Our starting design was a helical minibinder of 94 residues, sitting with its first two helices against the strands and loops of a Dabb family protein from an unclassified Vibrio. Every structure here, and every gain, loss or lack of change, was estimated by computation rather than measured.

The target sequence: MIRHLMLVEMKPEATTNEIEIAKQAFIDIPTKIAGIEAVEWGTNNSPEGKNKAYDLAIVMTFTDDSARNIYLTHREHDALKVHFKKIIQDIVVLDYTVY

The starting binder: NNLSEERRKAVKIILRYARALLKAIGSGESEMERNRLRNALRYRIEKILESGEEDENRELYVRLFRALSDRGISDEELRAILEEARERLRAALR

Co-folded model of the target and the binder:
Amino acid sequence: MIRHLMLVEMKPEATTNEIEIAKQAFIDIPTKIAGIEAVEWGTNNSPEGKNKAYDLAIVMTFTDDSARNIYLTHREHDALKVHFKKIIQDIVVLDYTVY
Amino acid sequence: NNLSEERRKAVKIILRYARALLKAIGSGESEMERNRLRNALRYRIEKILESGEEDENRELYVRLFRALSDRGISDEELRAILEEARERLRAALR
């Protein structure tokens, strides 16, 4: 399985409505693209204060490399990015394999 | 003014956060929304203080960092220092 981890600093100007639209687009994407096992969206609640400016985590789980490649090139991923780009100030992406 | 280009970019981002946080306080936005803005602004101020570049607004950054770190600060006190920061930092960019 492939984990696709995104740590996001949202734009200061991002509205609650824009954030919710992007969240819903991520939550809905497994119904539109095969091979997505899970989508998780959460805001930081760590008490350690080590998140820098990144307050949002998004984790996607793909069945394999092929499923991830299909997602990254899919029309529905392009549609999702329209909403996501509106709220991103900065992003760190880390992908890894789970055996 | 006589700020480096790197510092001018950092000040512009700080001003964007200060405006957003002032708006969130005034409109009664959720605690979660206000916390994300406050935490990100505090981090950006911390980076300013760590950089070592001489700045006539250094005492303002110190006071702002303390205010953003004070969990017990009132909305009125926080608003007051954010408004002061907005005025002085806008002037520094001219």
């Amino acid at each position: 399985m492939i984990r696709h981890l995104m740590l996001v600093e949202m734009k200061p100007e991002a509205t609650t409505n824009e954030i919710e639209i992007a969240k819903q687009a991520f939550i809905d994407i497994p119904t539109k693209i095969a091979g997505i096992e899970a989508v998780e969206w959460g805001t930081n609640n760590s008490p350690e204060g080590k998140n820098k400016a990144y307050d949002l985590a998004i984790v996607m789980t793909f069945t394999d490399d092929s499923a991830r490649n299909i997602y990254l090139t899919h029309r529905e991923h392009d549609a999702l990015k329209v909403h996501f780009k509106k709220i991103i100030q900065d992003i760190v992406v880390l992908d890894y394999t789970v055996y | 003014n006589n700020l480096s280009e790197e510092r001018r970019k950092a000040v512009k981002i700080i001003l964007r956060y200060a405006r957003a946080l002032l708006k969130a306080i005034g409109s009664g936005e959720s605690e979660m929304e206000r916390n994300r803005l406050r935490n990100a602004l505090r981090y950006r101020i911390e980076k300013i203080l760590e950089s070592g570049e001489e700045d006539e607004n250094r005492e303002l950054y110190v006071r702002l960092f303390r205010a953003l770190s004070d969990r017990g600060i009132s909305d009125e006190e926080l608003r007051a220092i954010l408004e002061e920061a907005r005025e002085r930092l806008r002037a520094a960019l001219r």

The binder's Arg16, Tyr17, Ala20 and Leu37 gathered around Pro12, in a target loop. Binder Arg16 and Arg44 formed salt bridges with target Glu13 and Glu9, respectively. On the binder's second helix, Arg36 lay against target Met10 and Asp55 and hydrogen-bonded to the loop's backbone, while Tyr43 rested on target Lys52 and Ala53. All swaps were made in the binder.

## Variant 1

We began with A40N and R44H, on the second helix. Ala40 had only grazed target Ala53, and Arg44 had paired with target Glu9. This variant was more likely to bind, by the model, and both swaps were carried forward.

Asn40 lay against target Ala53 and hydrogen-bonded to its backbone and to target Asp55, while His44 held a hydrogen bond to Glu9. Binder Arg36 gained a salt bridge with Asp55 and traded a backbone bond at target Ala14 for one at Met10. Binder Arg16 settled against target Glu13, and binder Met32 left target Thr43. The small amide at 40 plausibly reached polar partners that alanine could not, though neither swap was tried alone.

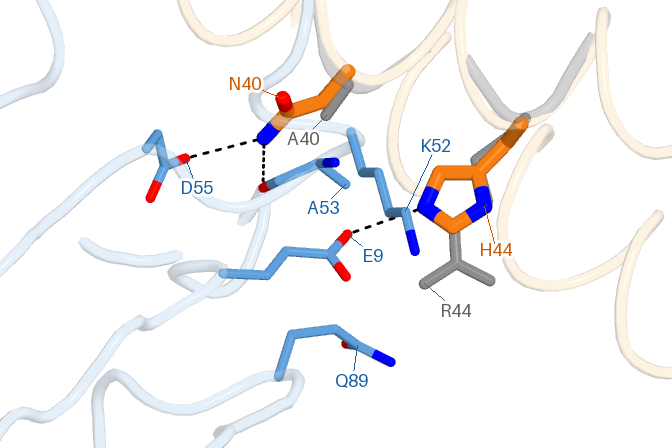
A40N and R44H near target Glu9, Ala53 and Asp55, with old side chains gray, new ones orange and target residues blue. The close-ups each come from a single predicted structure, whose polar contacts are dashed; the description keeps to bonds found in a majority of the models.

## Variant 2

Next came R36K and H44T. Arg36 had bonded to the backbone of target Met10 and Lys11 and paired with Asp55; His44 had bonded to target Glu9. The swaps were predicted to be very damaging, and no reliable pose emerged. Lysine keeps the charge but probably could not reproduce arginine's fan of hydrogen bonds, and threonine may have been too short.

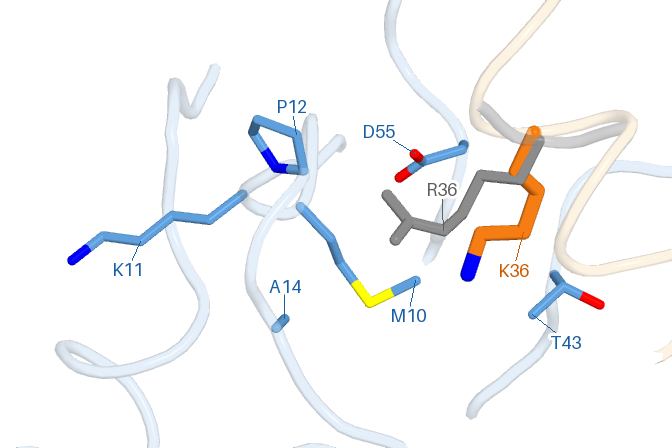
R36K, laid onto the earlier design's pose, near target Met10, Lys11 and Asp55.

## Variant 3

This variant combined I13S, R16K, A20W and Y43V. Ile13 had brushed target Gln89, and Arg16 had engaged target Pro12, Glu13 and Gln89. Ala20 had also met Pro12, and Tyr43 had covered target Lys52 and Ala53. By the model, binding became far less likely. With no dependable placement to inspect, one guess is that tryptophan crowded the proline where alanine had fitted.

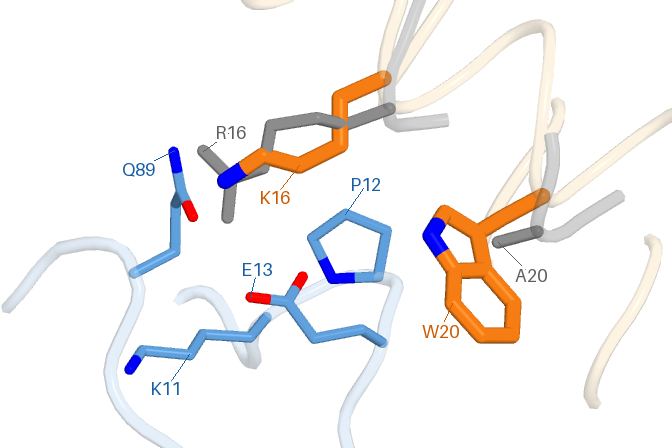
R16K and A20W beside target Pro12, Glu13 and Gln89.

## Variant 4

L37E and Y43F changed the leucine against target Pro12 and the tyrosine against target Lys52 and Ala53. Together they were expected to hurt badly, and the binder's position became uncertain. A charge beside proline's nonpolar ring was a plausible cost, although the missing tyrosine hydroxyl may also have mattered.

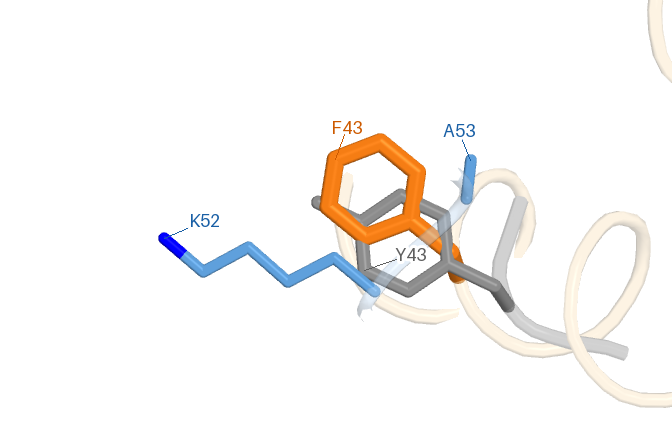
Y43F beside target Lys52 and Ala53.

## Variant 5

R16M replaced the arginine touching target Pro12, Glu13 and Gln89, and H44Y replaced the histidine bonded to target Glu9. The model rated this variant much less likely to bind than the best design so far.

Tyr44 kept the Glu9 bond and added contact with target Ala53, but Met16 retained only Pro12. Methionine can mimic arginine's greasy stem but not its charged tip, so the lost salt bridge and hydrogen bond seemed the likelier cause.

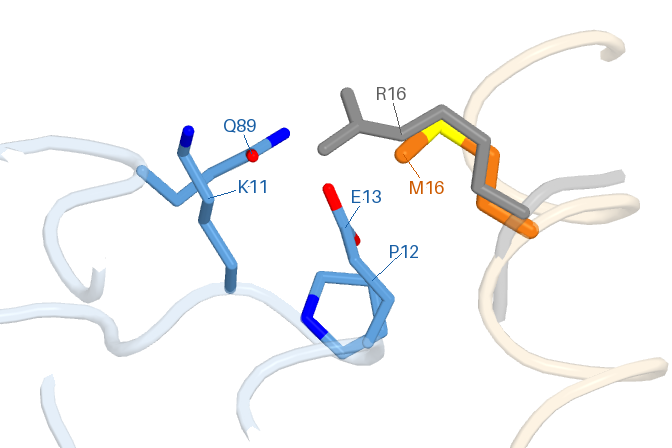
R16M with target Pro12, Glu13 and Gln89.

## Variant 6

Here the swaps were I13M, R36Q, L37Y and Y43F. On the target, Ile13 had skimmed Gln89, Arg36 had held Met10, Lys11 and Asp55, Leu37 had met Pro12, and Tyr43 had covered Lys52 and Ala53. The predicted damage was severe, leaving no trustworthy pose. Neutral glutamine could not supply a salt bridge, and tyrosine at 37 was perhaps too bulky.

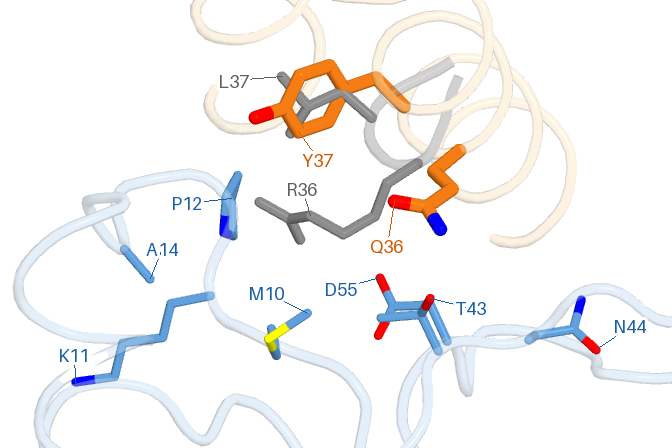
R36Q and L37Y near target Met10, Pro12 and Asp55.

## Variant 7

R16E, E29M, E33P and R36L came together. The arginines had paired with target Glu13 and Asp55, while Glu29 and Glu33 had lightly touched target Thr16 and Ala14. This set was expected to hurt greatly, and the model could not settle on a placement. Glutamate at 16 may have repelled Glu13, leucine offered no side-chain hydrogen bonds, and proline could have disturbed the second helix.

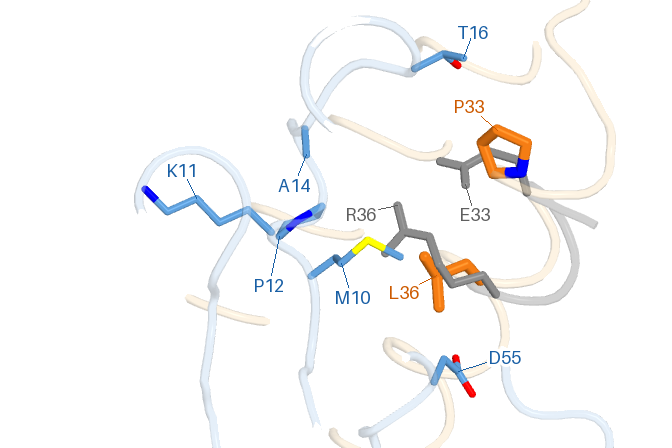
R36L and E33P near target Met10, Ala14, Thr16 and Asp55.

## Variant 8

We then had I13A, Y17V, R36G and N40F. Ile13 had grazed target Gln89, Tyr17 had contacted target Glu9 and Pro12, and Arg36 and Asn40 had both bonded to the target's backbone and Asp55. Binding was far less likely, by the model, with no convincing pose. Glycine and phenylalanine removed both polar partners of Asp55, which probably contributed.

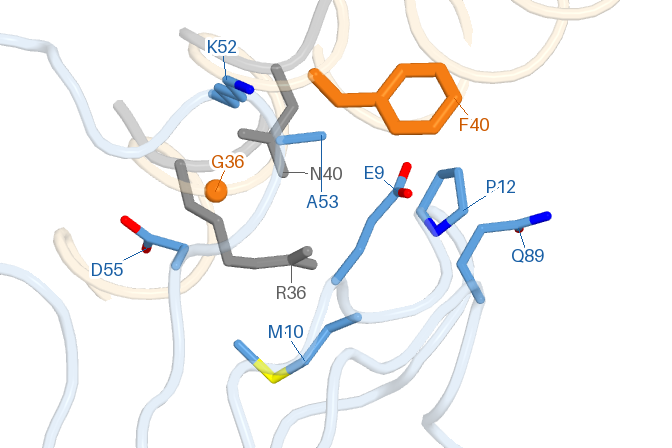
R36G and N40F near target Met10, Ala53 and Asp55.

## Variant 9

Y17M and N40K replaced the tyrosine spanning target Glu9 and Pro12 and the asparagine bonded to target Ala53 and Asp55. The pair was predicted to be highly damaging, and its contacts could not be assigned. Methionine lacked the hydroxyl for Glu9, and lysine, despite a charge suited to Asp55, may have been too long for asparagine's place.

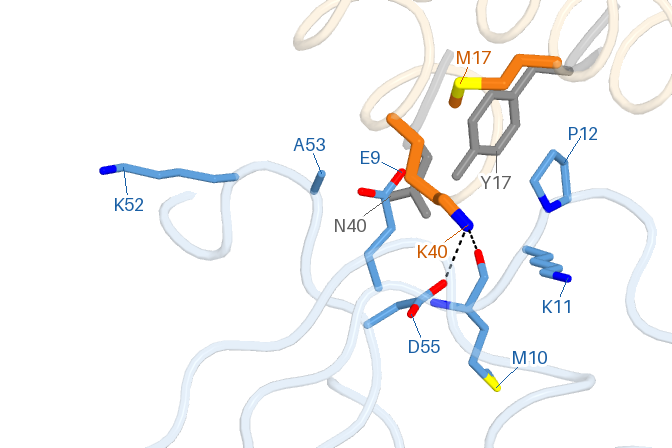
N40K and Y17M with target Glu9, Pro12, Ala53 and Asp55.

## Variant 10

E29M changed a loop residue that had brushed target Thr16, and Y43E changed the ring lying on target Lys52 and Ala53. The model made this variant much less likely to bind.

Met29 had no lasting target contact, Glu43 still reached both of tyrosine's partners, and binder Arg16 lost its packing against target Glu13. Those modest changes did not fully explain the drop; perhaps a broad ring covered this patch better than a carboxylate, even beside a lysine.

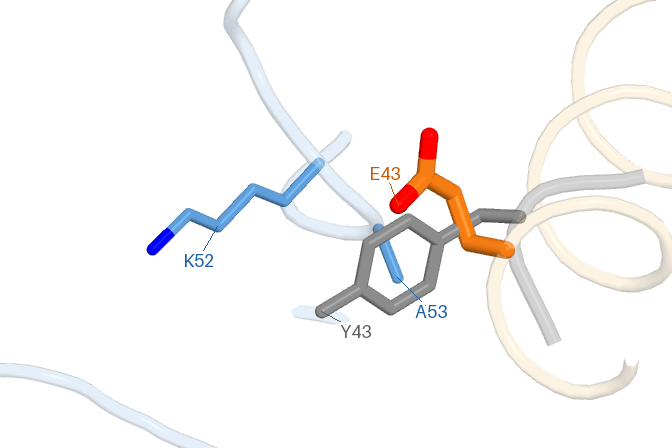
Y43E next to target Lys52 and Ala53.

## Variant 11

I13L arrived with E50R, R79V and E87R. Ile13 had only skimmed target Gln89, and the other three had no steady contact with the target. The combination was predicted to be advantageous, and all four swaps joined the best design so far.

Leu13 now nestled against Gln89, while the others still made no steady contact. Leucine branches farther from the backbone than isoleucine, which may have suited both the helix and the reach to Gln89. The accompanying swaps also changed the binder's charge, so the credit remained shared.

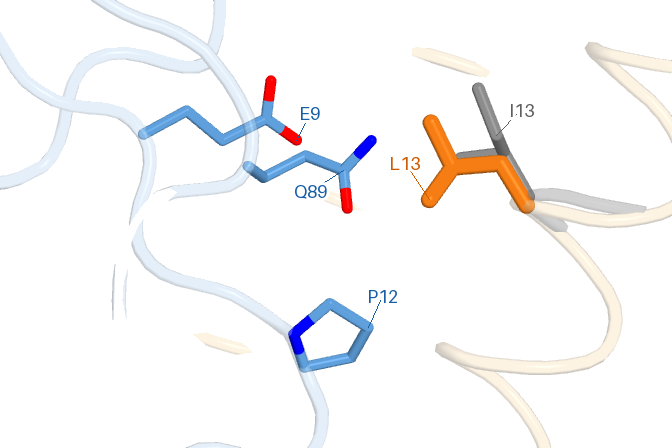
I13L near target Glu9, Pro12 and Gln89.

## Variant 12

E5P, E6D and K12E on the first helix, with R58A on the third, changed residues without lasting target contacts. They were predicted to be tolerated, with essentially no change, and were not kept. The replacements also stayed clear of the target, and proline was probably acceptable so near the start of a helix.

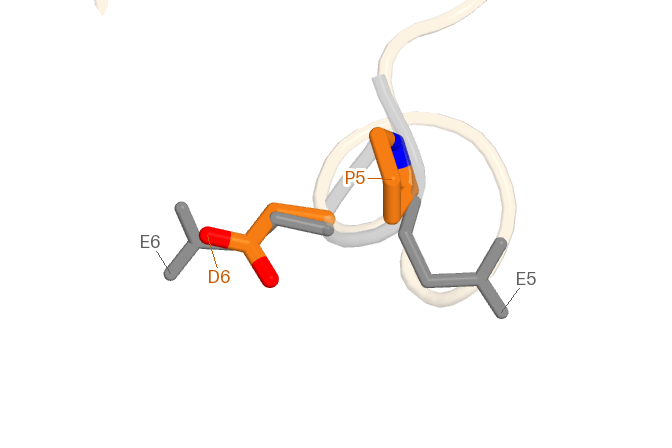
E5P and E6D, with no target residue close enough to draw.

## Variant 13

This variant carried R16M, R36Y, N40F and Y43Q. Arg16 had paired with target Glu13, Arg36 and Asn40 had shared target Asp55, and Tyr43 had rested on target Lys52 and Ala53. The swaps were expected to hurt severely, and no reliable complex emerged. Uncharged, largely nonpolar side chains at 16, 36 and 40 presumably matched this acidic surface poorly.

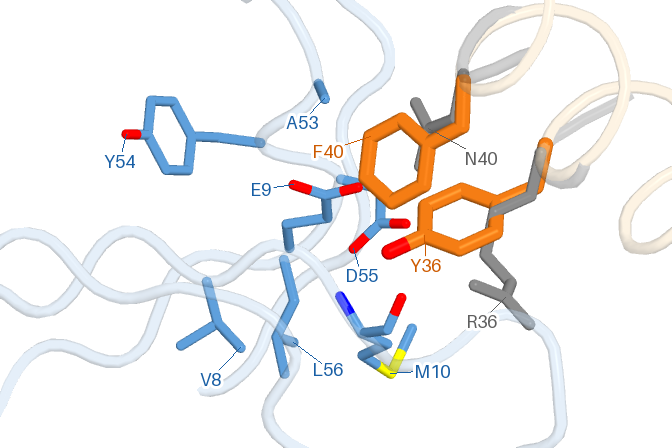
R36Y and N40F, laid onto the earlier design's pose, near target Met10, Ala53 and Asp55.

## Variant 14

I48A and E83R altered the second and fourth helices, at positions with no steady hold on the target. By the model, binding was about as likely as before, so the best design so far stood. Neither new residue engaged the target, and the fold apparently accommodated the smaller side chain at 48.

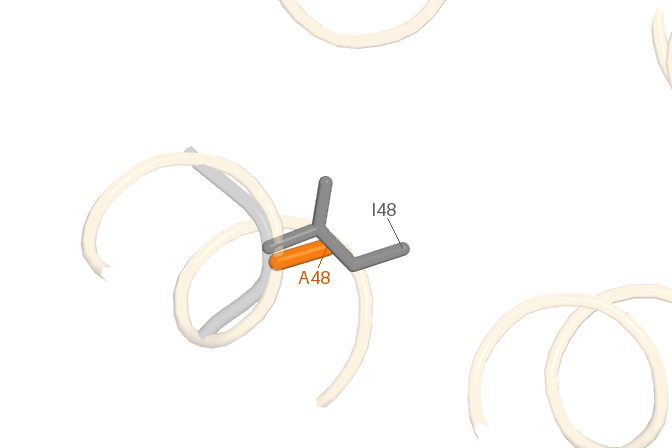
I48A, with no target residue near enough to show.

## Variant 15

Next were L13V, E33S, R36Y and L37Q. On the target, Leu13 had met Gln89, Glu33 had grazed Ala14, Arg36 had held Met10, Lys11 and Asp55, and Leu37 had leaned on Pro12. The prediction was one of heavy damage.

Tyr36 preserved the packing and the Lys11 backbone bond, but lost the Met10 backbone bond and the salt bridge. Val13 and Ser33 made no steady contact, and Gln37 scarcely reached Pro12. Binder Asn40 also lost its bond to Asp55, and binder Arg16 its packing on target Glu13. Filling arginine's space seemed insufficient, although the other losses could have mattered too.

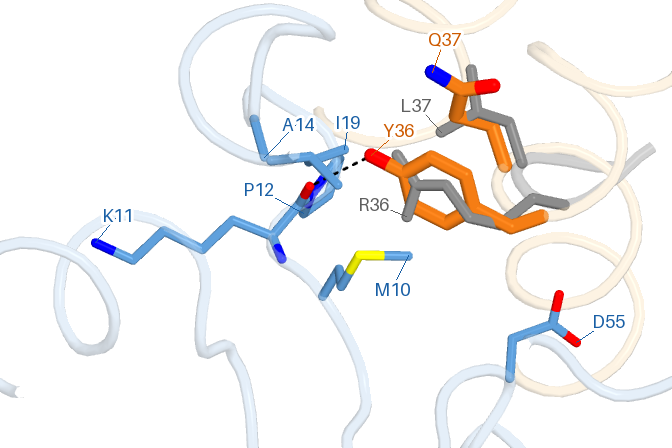
R36Y and L37Q with target Met10, Lys11, Pro12 and Asp55.

## Variant 16

A20L, R36E, L37I and Y43F followed. Ala20 and Leu37 had flanked target Pro12, Arg36 had paired with target Asp55, and Tyr43 had covered target Lys52 and Ala53. This variant was far less likely to bind, by the model, and could not be placed with confidence. Reversing the charge beside Asp55 was the obvious suspect, though reshaping the side chains around Pro12 may have added to the cost.

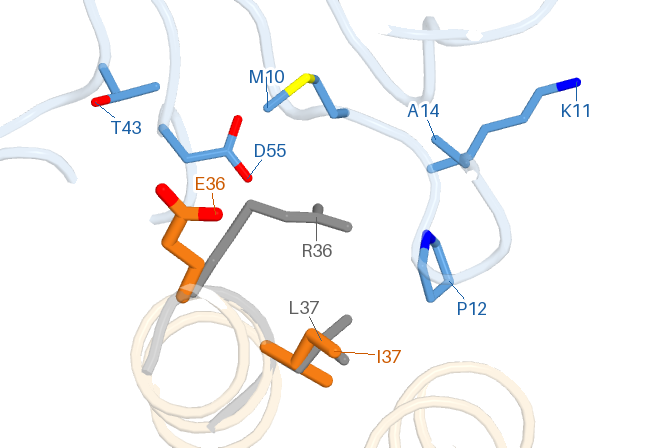
R36E and L37I, laid onto the earlier design's pose, near target Pro12 and Asp55.

## Variant 17

Here we had L13A, R16F, E29K and H44Y. Leu13 and Arg16 had shared target Gln89, with Arg16 also holding target Pro12 and Glu13. Glu29 had brushed target Thr16, and His44 had bonded to target Glu9. The set was predicted to be strongly damaging, with no dependable pose. Tyrosine at 44 had kept the Glu9 bond in variant 5, so suspicion fell more on the loss of arginine's polar tip.

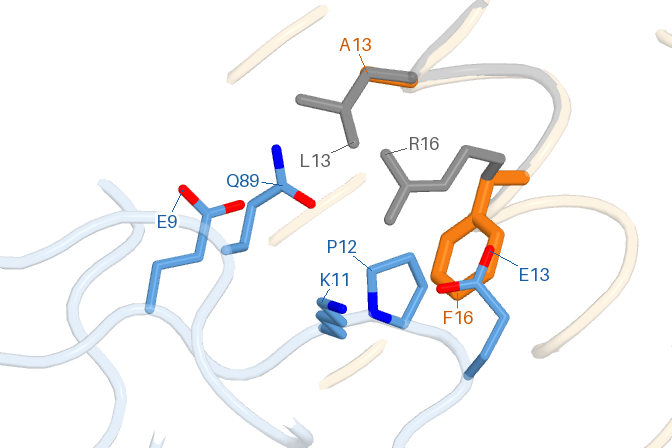
R16F and L13A, laid onto the earlier design's pose, near target Pro12, Glu13 and Gln89.

## Variant 18

L13Q, R16L, E33A and R36K replaced residues whose target partners included Gln89, Glu13, Ala14 and Asp55, respectively. These swaps were expected to hurt a great deal, and the binding arrangement was left unresolved. Leucine could not pair with Glu13, and, as in variant 2, positive charge alone may have been too little at 36.

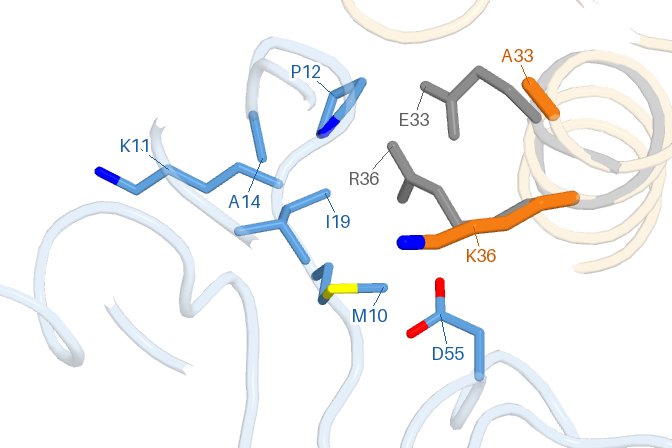
R36K and E33A, laid onto the earlier design's pose, near target Met10, Ala14 and Asp55.

## Variant 19

I45V and E46R changed neighbours on the second helix, neither in steady contact with the target. The variant was less likely to bind, by the model, and was set aside. The new residues made no steady contact either, so contacts did not explain the result. A change in the helix's support or local charge was one possibility.

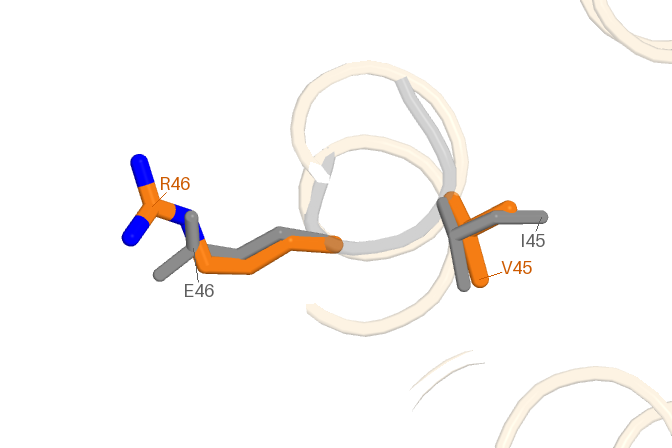
I45V and E46R, with no target residue within drawing range.

## The overall best

Variant 11 was the best design overall, carrying I13L, A40N, R44H, E50R, R79V and E87R. By the model, it was more likely to bind than the start, and its interface was predicted with confidence.

Its sequence: NNLSEERRKAVKLILRYARALLKAIGSGESEMERNRLRNNLRYHIEKILRSGEEDENRELYVRLFRALSDRGISDEELVAILEEARRRLRAALR

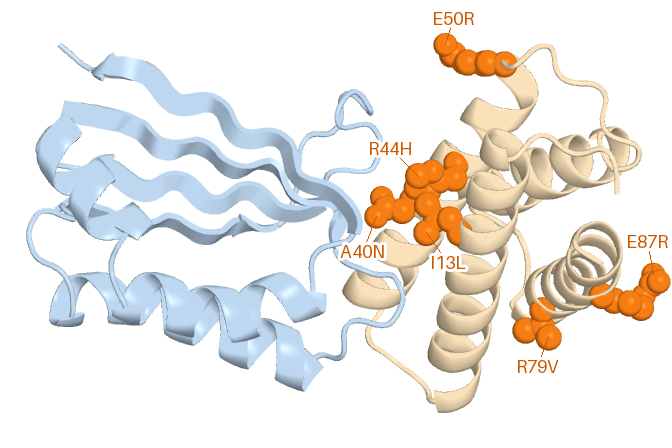
The whole final complex, with the target pale blue, the binder pale orange and side chains that differ from the start as orange spheres.

So what did this target want from a binder? Swaps always came in groups, so preferences at single positions remain inferences. The predictions favored arginine at binder positions 16 and 36, where a long stem could pack while the charged tip paired with target Glu13 or Asp55 and made further hydrogen bonds. They also favored a small amide at 40 for target Ala53 and Asp55, and hydrogen-bonding partners for target Glu9, supplied by binder Tyr17 and His44.

Around that polar network, they favored a close nonpolar fit: the binder's Tyr17 ring, small Ala20 and Leu37 around target Pro12, binder Leu13 against target Gln89, and binder Tyr43 across target Lys52 and Ala53.

The predictions argued against replacing either arginine, even with lysine, against acidic residues at 16, 36, 37 or 43, and against bulky ones at 20 or 40. Positions away from the interface allowed more freedom, although even there a pair of swaps could make predicted binding less likely.